A lone histidine stands out on an alanine-rich surface of MraZ, a transcriptional regulator from Opitutaceae, here the target of a 72-residue minibinder.

Target sequence: MTPQGTAVYSGEYRHALDDKNRLTIPSPWRTPAAIGVSFLAVPQHDDEGNRFIAVLTPAKVASIHAKSDQIPISNVKGRQALARFFSKSKDFSYDKQGRAAISPDHCEHAGITRDAVLVGSMDNFFIYSPETWARISKPEADDNSVLAQLGI

Starting binder: SQEEEQLEYYANVLREDYRKFLSRVRRVLESEGGGEEKARRIERLTTSFLKFAAIILGLMLPVLRKMERERQ

Predicted structure:
């Protein structure tokens, strides 16, 4: 049992897909207890239309699920947005060697052909094509202001 | 076994959320306000925790069933 309890996803890692469309999950993000555990890979885009894959922990999925029960039946727009959020999601798990398959549909969505960049976001991580990450990885002048608005 | 480790993974998820739940309840009890308001806030926290816990426990069930089948 690890003393940390909860994985923290930080850092940036580059890996090539193997011939079975598998990525190596960074060793700092792995624990023996999580081998074969079902994470959720969700195709996403940001406000500028940059496309990527979000890999959500079981805890994050459970949190989203618990909050979704609070969406009123009358909020059709909200329920449809949630349905679209999960409609293209796929199971994501790594084996004892730390390898996890990415579906061809998710590779096409994110523009991943051979190489991928895995980027930690503390309680989740993202998978980008190298080209996409190169476009968005530059710090922005208002970063500190945005983080302050989040209470950080 | 792998299944035992997976169960421990989910158990740790529950344990950590329970710790957060207790911390939030403590903050409500220490905050300003009337008892009725505090009771409503604690009720909402409890409902949220129980929903989360039920979902995580549901993820553990297939693992437990797999262990039982392999034992038989």
């Amino acid at each position: 049992m690890t003393p940390q309890g909860t994985a923290v996803y930080s850092g940036e890692y580059r890996h090539a897909l193997d011939d079975k469309n598998r990525l190596t999950i960074p060793s700092p993000w792995r624990t023996p207890a999580a081998i074969g555990v079902s994470f959720l890979a969700v195709p996403q885009h940001d406000d500028e239309g940059n496309r990527f894959i979000a890999v959500l922990t079981p805890a994050k999925v459970a949190s989203i699920h618990a909050k979704s029960d609070q969406i009123p039946i009358s909020n059709v727009k909200g329920r449809q947005a949630l349905a679209r959020f999960f409609s293209k999601s796929k199971d994501f798990s790594y084996d004892k060697q730390g390898r996890a398959a990415i579906s061809p549909d998710h590779c096409e969505h994110a523009g991943i052909t051979r190489d991928a960049v895995l980027v930690g976001s503390m309680d989740n991580f993202f998978i980008y094509s190298p080209e996409t990450w190169a476009r968005i990885s530059k710090p922005e002048a208002d970063d500190n202001s945005v983080l302050a608005q989040l209470g950080i | 076994s792998q299944e035992e480790e997976q169960l421990e993974y989910y158990a740790n998820v529950l344990r950590e959320d329970y710790r957060k739940f207790l911390s939030r309840v403590r903050r409500v009890l220490e905050s300003e306000g009337g008892g009725e308001e505090k009771a409503r806030r604690i009720e909402r926290l409890t409902t949220s925790f129980l929903k989360f816990a039920a979902i995580i426990l549901g993820l553990m069930l297939p693992v437990l069933r797999k262990m039982e089948r392999e034992r038989q």

Every structure below, and every gain, loss or tie, is computed rather than measured.

The binder's first helix lies against target residues Pro32 to Val37, Pro58 and Ala59. Its second meets the target helix bearing Ala62, Ala66 and that histidine, His65. Each step makes replacements in the baseline, the best binder so far.

What follows from Y9M, E16R and I56E? Predicted binding is far weaker, and the baseline stays. Binder Tyr9 covered target Ala33, Ala34, Val37 and Pro58, Glu16 met target Gly5 and Thr6, and Ile56 touched target Ala62. The variant cannot be placed reliably, but losing a ring and charging a nonpolar contact are plausible costs.

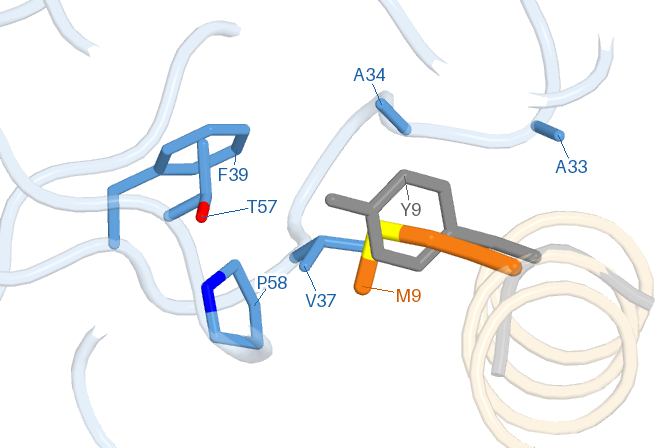
Y9M overlaid on the earlier pose near target Ala33, Val37 and Pro58, with the old side chain gray, the new orange and target residues blue. Dashes in these pictures mark polar contacts in a single prediction; the discussion ignores those that don't recur across predictions.

How do Q2L, Y10L and F52H fare? They are predicted to impair binding severely, leaving no dependable placement. Leucine cannot reproduce binder Gln2's side-chain hydrogen bonds to the backbone of target Pro32 and Ile35. Histidine may also be too polar where binder Phe52 met target Ala59, Ala62 and Ser63.

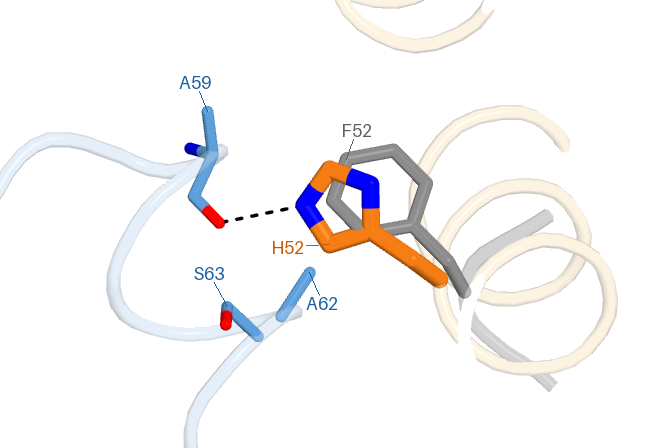
F52H beside target Ala59, Ala62 and Ser63.

What do E5L and E16D do? This design is predicted to bind more tightly and becomes the baseline. Binder Leu5 reaches target Pro32 as well as Ala33, while the shorter Asp16 trades packing for hydrogen bonds to target Thr6, including its backbone. Either replacement could supply the gain.

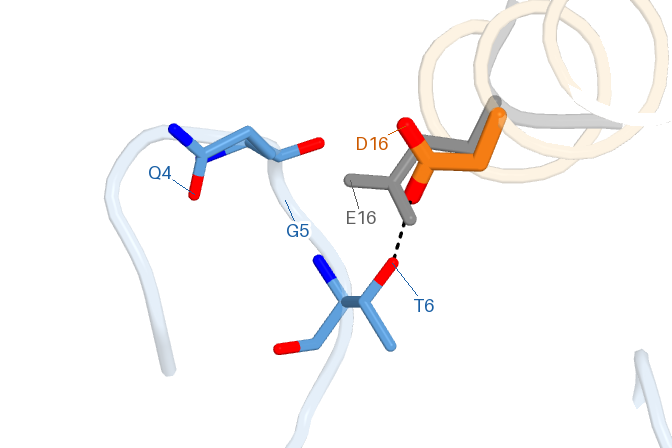
E16D beside target Gln4, Gly5 and Thr6.

What comes of Y9I with I56F? Binding is predicted to weaken sharply, and no trustworthy complex emerges. Isoleucine may not span the patch under binder Tyr9, and phenylalanine may crowd target Ala62.

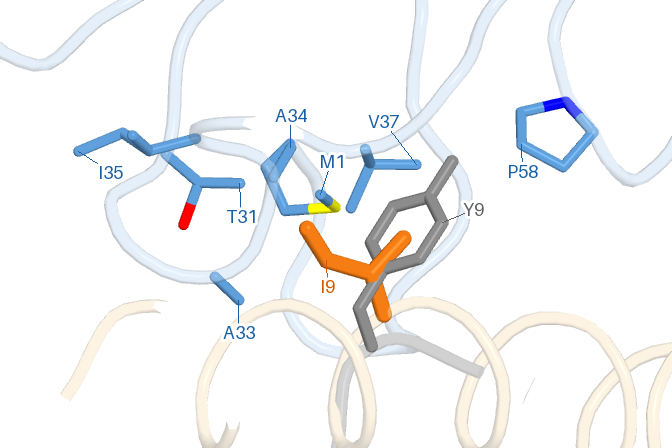
Y9I overlaid on the earlier pose near target Ala33, Ala34, Val37 and Pro58.

How does the binder respond to N12Q, V13I, S48I and F52I? The set is predicted to improve binding and is carried forward. Binder Ile48 rests against target Ala66 and Lys67, where serine only grazed Ala66, and Gln12 gains target Gly5. Binder Ile13 keeps target Ala59, while Ile52 exchanges that contact for Ala66. Added nonpolar surface may explain the benefit.

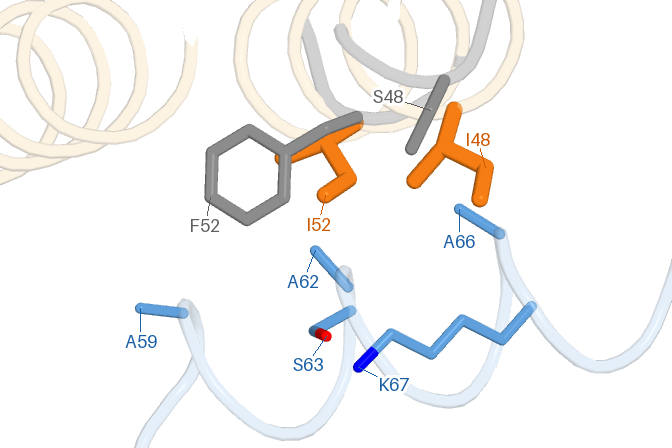
F52I and S48I along target Ala59, Ala62, Ser63, Ala66 and Lys67.

What happens with I55T and I56M? The variant is predicted to bind much more weakly. Binder Thr55 keeps target Ala62 but loses His65, and Met56 only brushes target Pro58 and Ala62, where isoleucine sat against Ala62. Both changes appear to loosen the packing between helices.

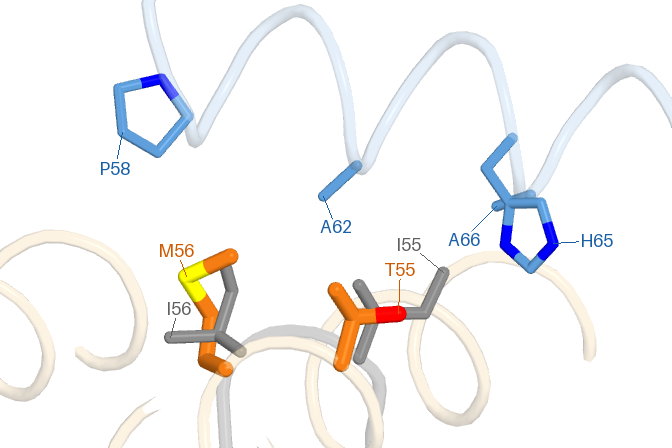
I55T and I56M near target Pro58, Ala62, His65 and Ala66.

Where do Q2I, I13N and I56V lead? They greatly impair predicted binding, and the binder's position becomes uncertain. Binder Gln2 loses its hydrogen-bonding amide, a polar group replaces the hydrocarbon facing target Ala59, and the side chain at target Ala62 shrinks. Any of these might contribute.

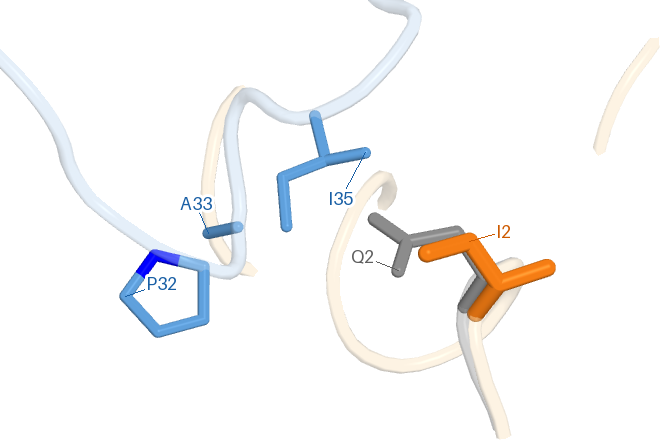
Q2I beside target Pro32, Ala33 and Ile35.

What is the effect of Q6F and Y9F? Much weaker binding is predicted, with no convincing arrangement of the chains. Binder Gln6 hydrogen-bonded to the backbone of target Ile35, which a phenyl ring cannot do. Binder Tyr9 loses only its hydroxyl, whose importance this pair cannot establish.

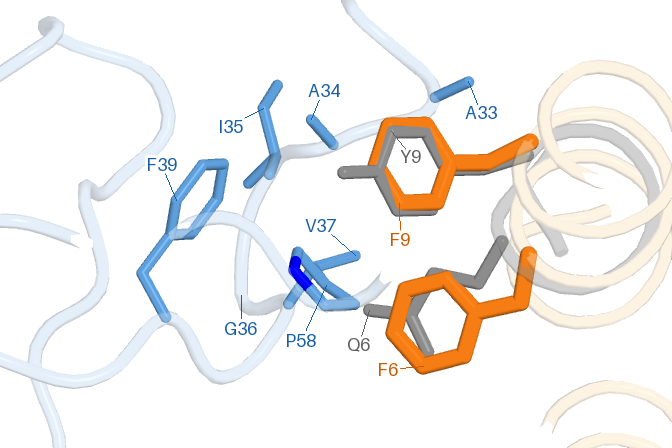
Y9F and Q6F near target Ala33, Ile35, Val37 and Pro58.

How do Y9K, Y10F, D16S and K51R turn out? They are predicted to impair binding heavily, and the new contacts cannot be trusted. Previously, binder Asp16 bonded to target Thr6, Lys51 formed a salt bridge with target Asp69, and both tyrosines met target Val37. A lysine charge on Tyr9's nonpolar patch is one likely problem.

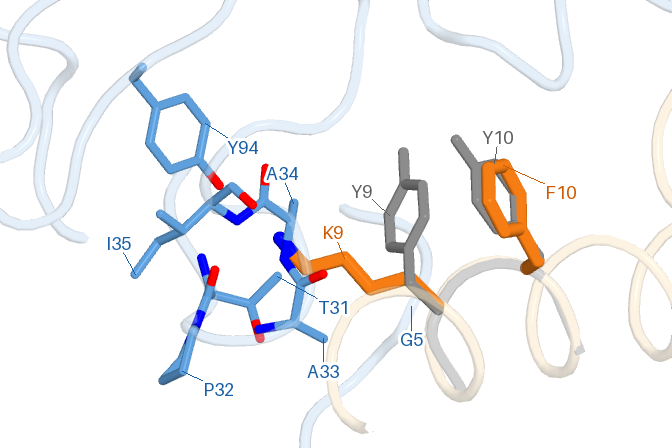
Y9K and Y10F overlaid on the earlier pose near target Pro32, Ala33, Ala34 and Ile35.

What about D17E, P62K and R65E? Tighter binding is predicted, so all three enter the baseline. Binder Glu17 just reaches target Ala59 and Tyr10 picks up target Pro58, but binder positions 62 and 65 make no lasting contact. The contacts explain little, though removing a proline may steady the second helix.

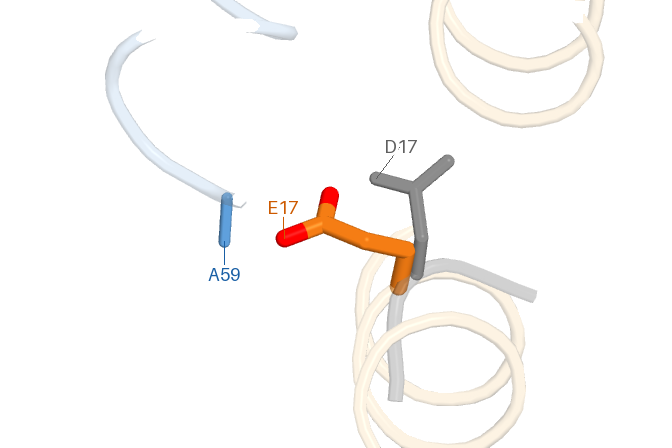
D17E beside target Ala59.

What results from D16N, F21Y, I52F and L64V? The design is predicted to bind more tightly and takes over as the baseline. Binder Phe52 regains target Ala59, although Asn16 gives up the hydrogen bonds to target Thr6 and Ile48 leaves target Lys67. Binder Tyr21 and Val64 have no consistent target partner. The ring's wider coverage may help, but its effect is not isolated.

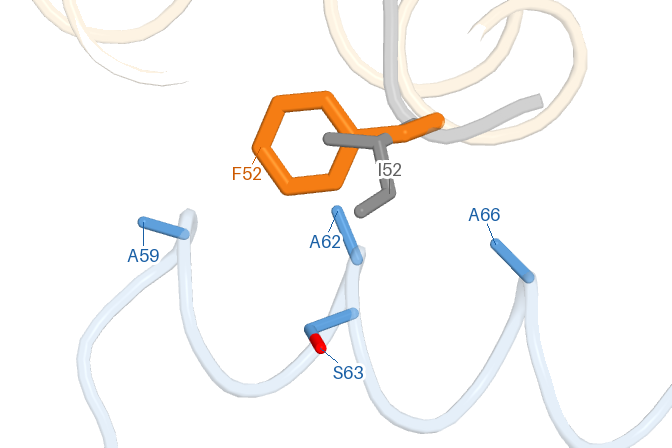
I52F facing target Ala59, Ala62, Ser63 and Ala66.

How do Q6V, Q12G, I13L and F52Y compare? They are predicted to impair binding. Binder Val6 retains target Val37 but loses the hydrogen bond to Ile35, a plausible cause, and Gly12 may destabilize its own helix. Binder Leu13 actually adds target Gly5 and Pro58, while Tyr52 keeps phenylalanine's partners.

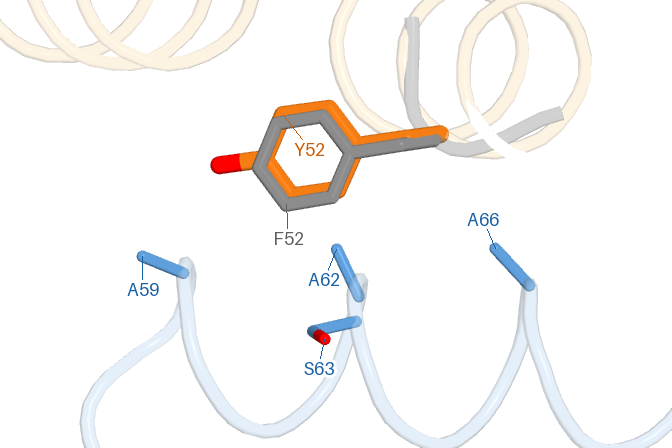
F52Y facing target Ala59, Ala62, Ser63 and Ala66.

What do L5F and K51P bring? The binder is predicted to bind far more weakly. Its Phe5 touches target Ala33 as leucine did, but Pro51 forfeits the salt bridge to target Asp69, and binder Ile55 slips off target Ala66. Proline, lacking a backbone amide hydrogen, probably also distorts the helix.

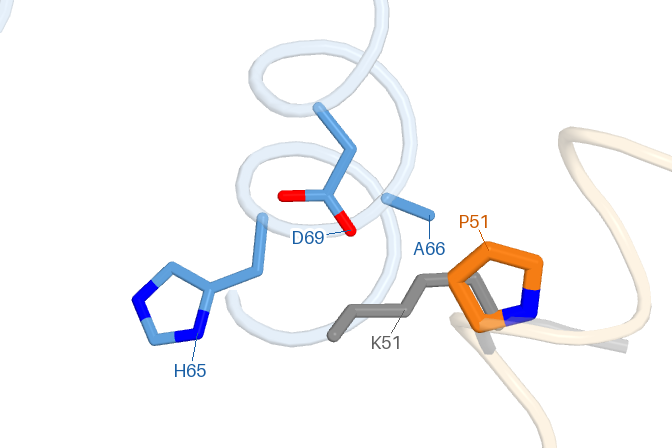
K51P near target His65, Ala66 and Asp69.

What changes with L5A, F52M, I55V and L59I? Predicted binding weakens. Binder Met52 loses target Ala59, Val55 loses target Ala66, and Tyr9 parts from target Pro58, suggesting thinner packing overall. Binder Ala5 still meets target Ala33, and Ile59 remains outside the interface.

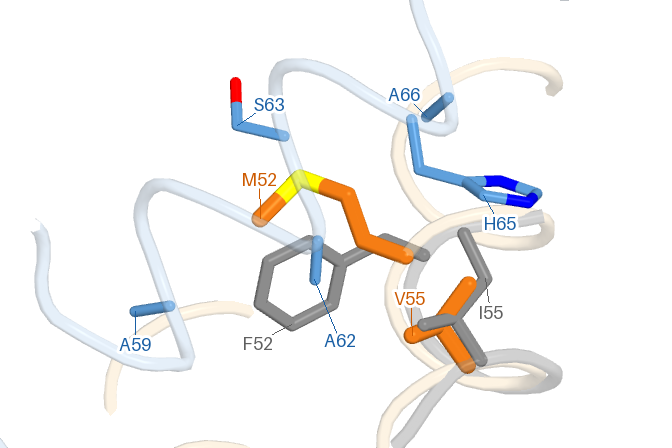
F52M and I55V along target Ala59, Ala62, Ser63, His65 and Ala66.

How do Q6K, Y10H, I48V and I55N perform? This variant is predicted to bind more weakly. Binder Lys6 lacks the bond to target Ile35, His10 loses target Pro58, and Val48 only skims target Ala66 and Gln70. Binder Asn55 gains a hydrogen bond to target His65 but drops Ala66, and the new bond apparently cannot offset these losses.

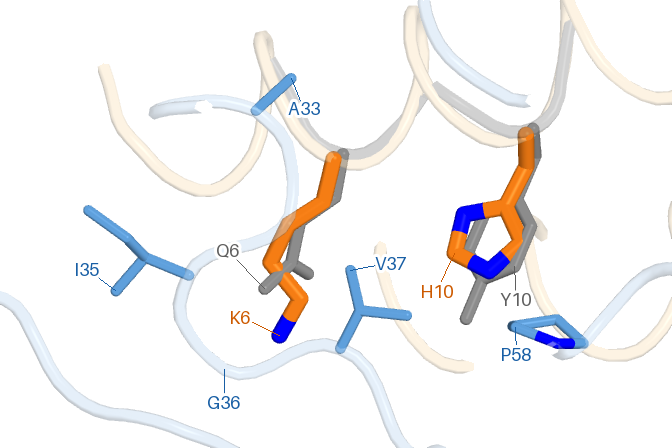
Q6K and Y10H near target Ile35, Val37 and Pro58.

Where do L14I, E32G and F52I leave the design? Predicted binding is essentially unchanged, and the baseline stands. Binder Ile52 loses target Ala59 while Ile48 recovers target Lys67, perhaps an even trade. Binder positions 14 and 32 have no stable target contact.

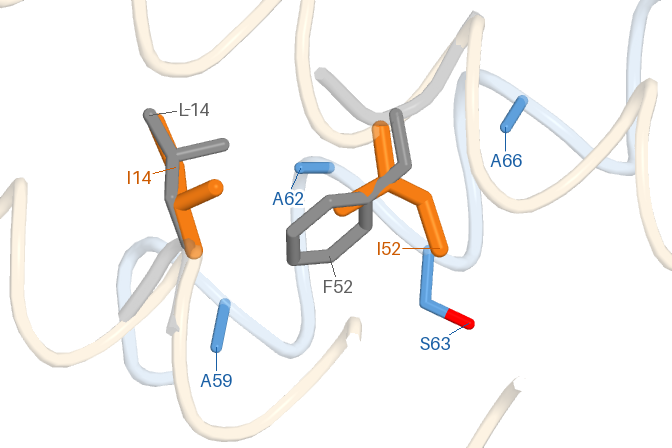
F52I and L14I with target Ala59, Ala62, Ser63 and Ala66.

What follows from L5W, Q12I and N16H? They are predicted to impair binding greatly. Binder Trp5 adds target Pro32, while Ile12 and His16 exchange light contacts with target Gly5 and Thr6 for others around Thr2. Binder Tyr9 loses target Pro58 and Ile55 loses target Ala66, so the added bulk may shift both helices.

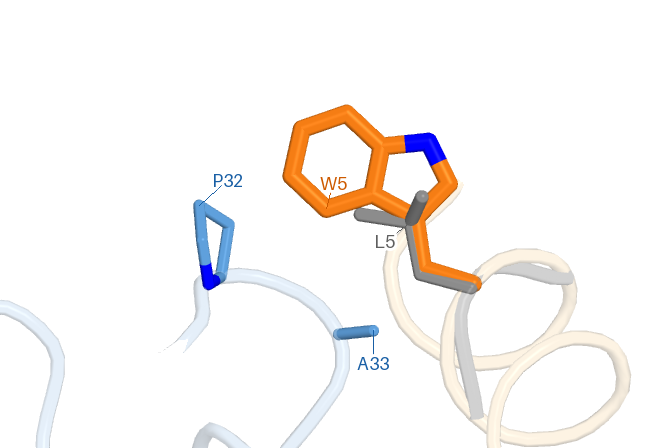
L5W beside target Pro32 and Ala33.

The best design is the baseline established by D16N, F21Y, I52F and L64V. It has a confidently modelled interface and is predicted to bind far more tightly than the start. Altogether it carries E5L, N12Q, V13I, E16N, D17E, F21Y, S48I, P62K, L64V and R65E.

Final binder: SQEELQLEYYAQILRNEYRKYLSRVRRVLESEGGGEEKARRIERLTTIFLKFAAIILGLMLKVVEKMERERQ

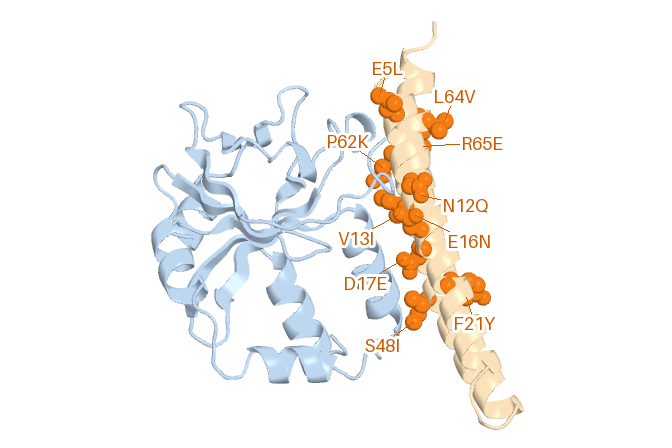
The final complex, with the target pale blue, the binder pale orange and side chains that differ from the start as orange spheres.

The predictions favor a largely nonpolar binder face with polar anchors at its edges, although replacements always came in groups, so individual roles are inferred. On the first helix, they favor Gln2 and Gln6 for hydrogen bonds to the target backbone around Ile35, Tyr9 and Tyr10 over target Val37 and Pro58, and aliphatic Leu5 and Ile13 against target Ala33 and Ala59.

On the second helix, they favor isoleucine at 48, 55 and 56 and phenylalanine or isoleucine at 52, covering the target helix from Ala59 to Gln70, with binder Lys51 paired to target Asp69. They argue against removing the glutamine anchors or Tyr9, placing smaller or polar side chains at 55 and 56, adding bulk around position 5, or putting proline within the contacting helix.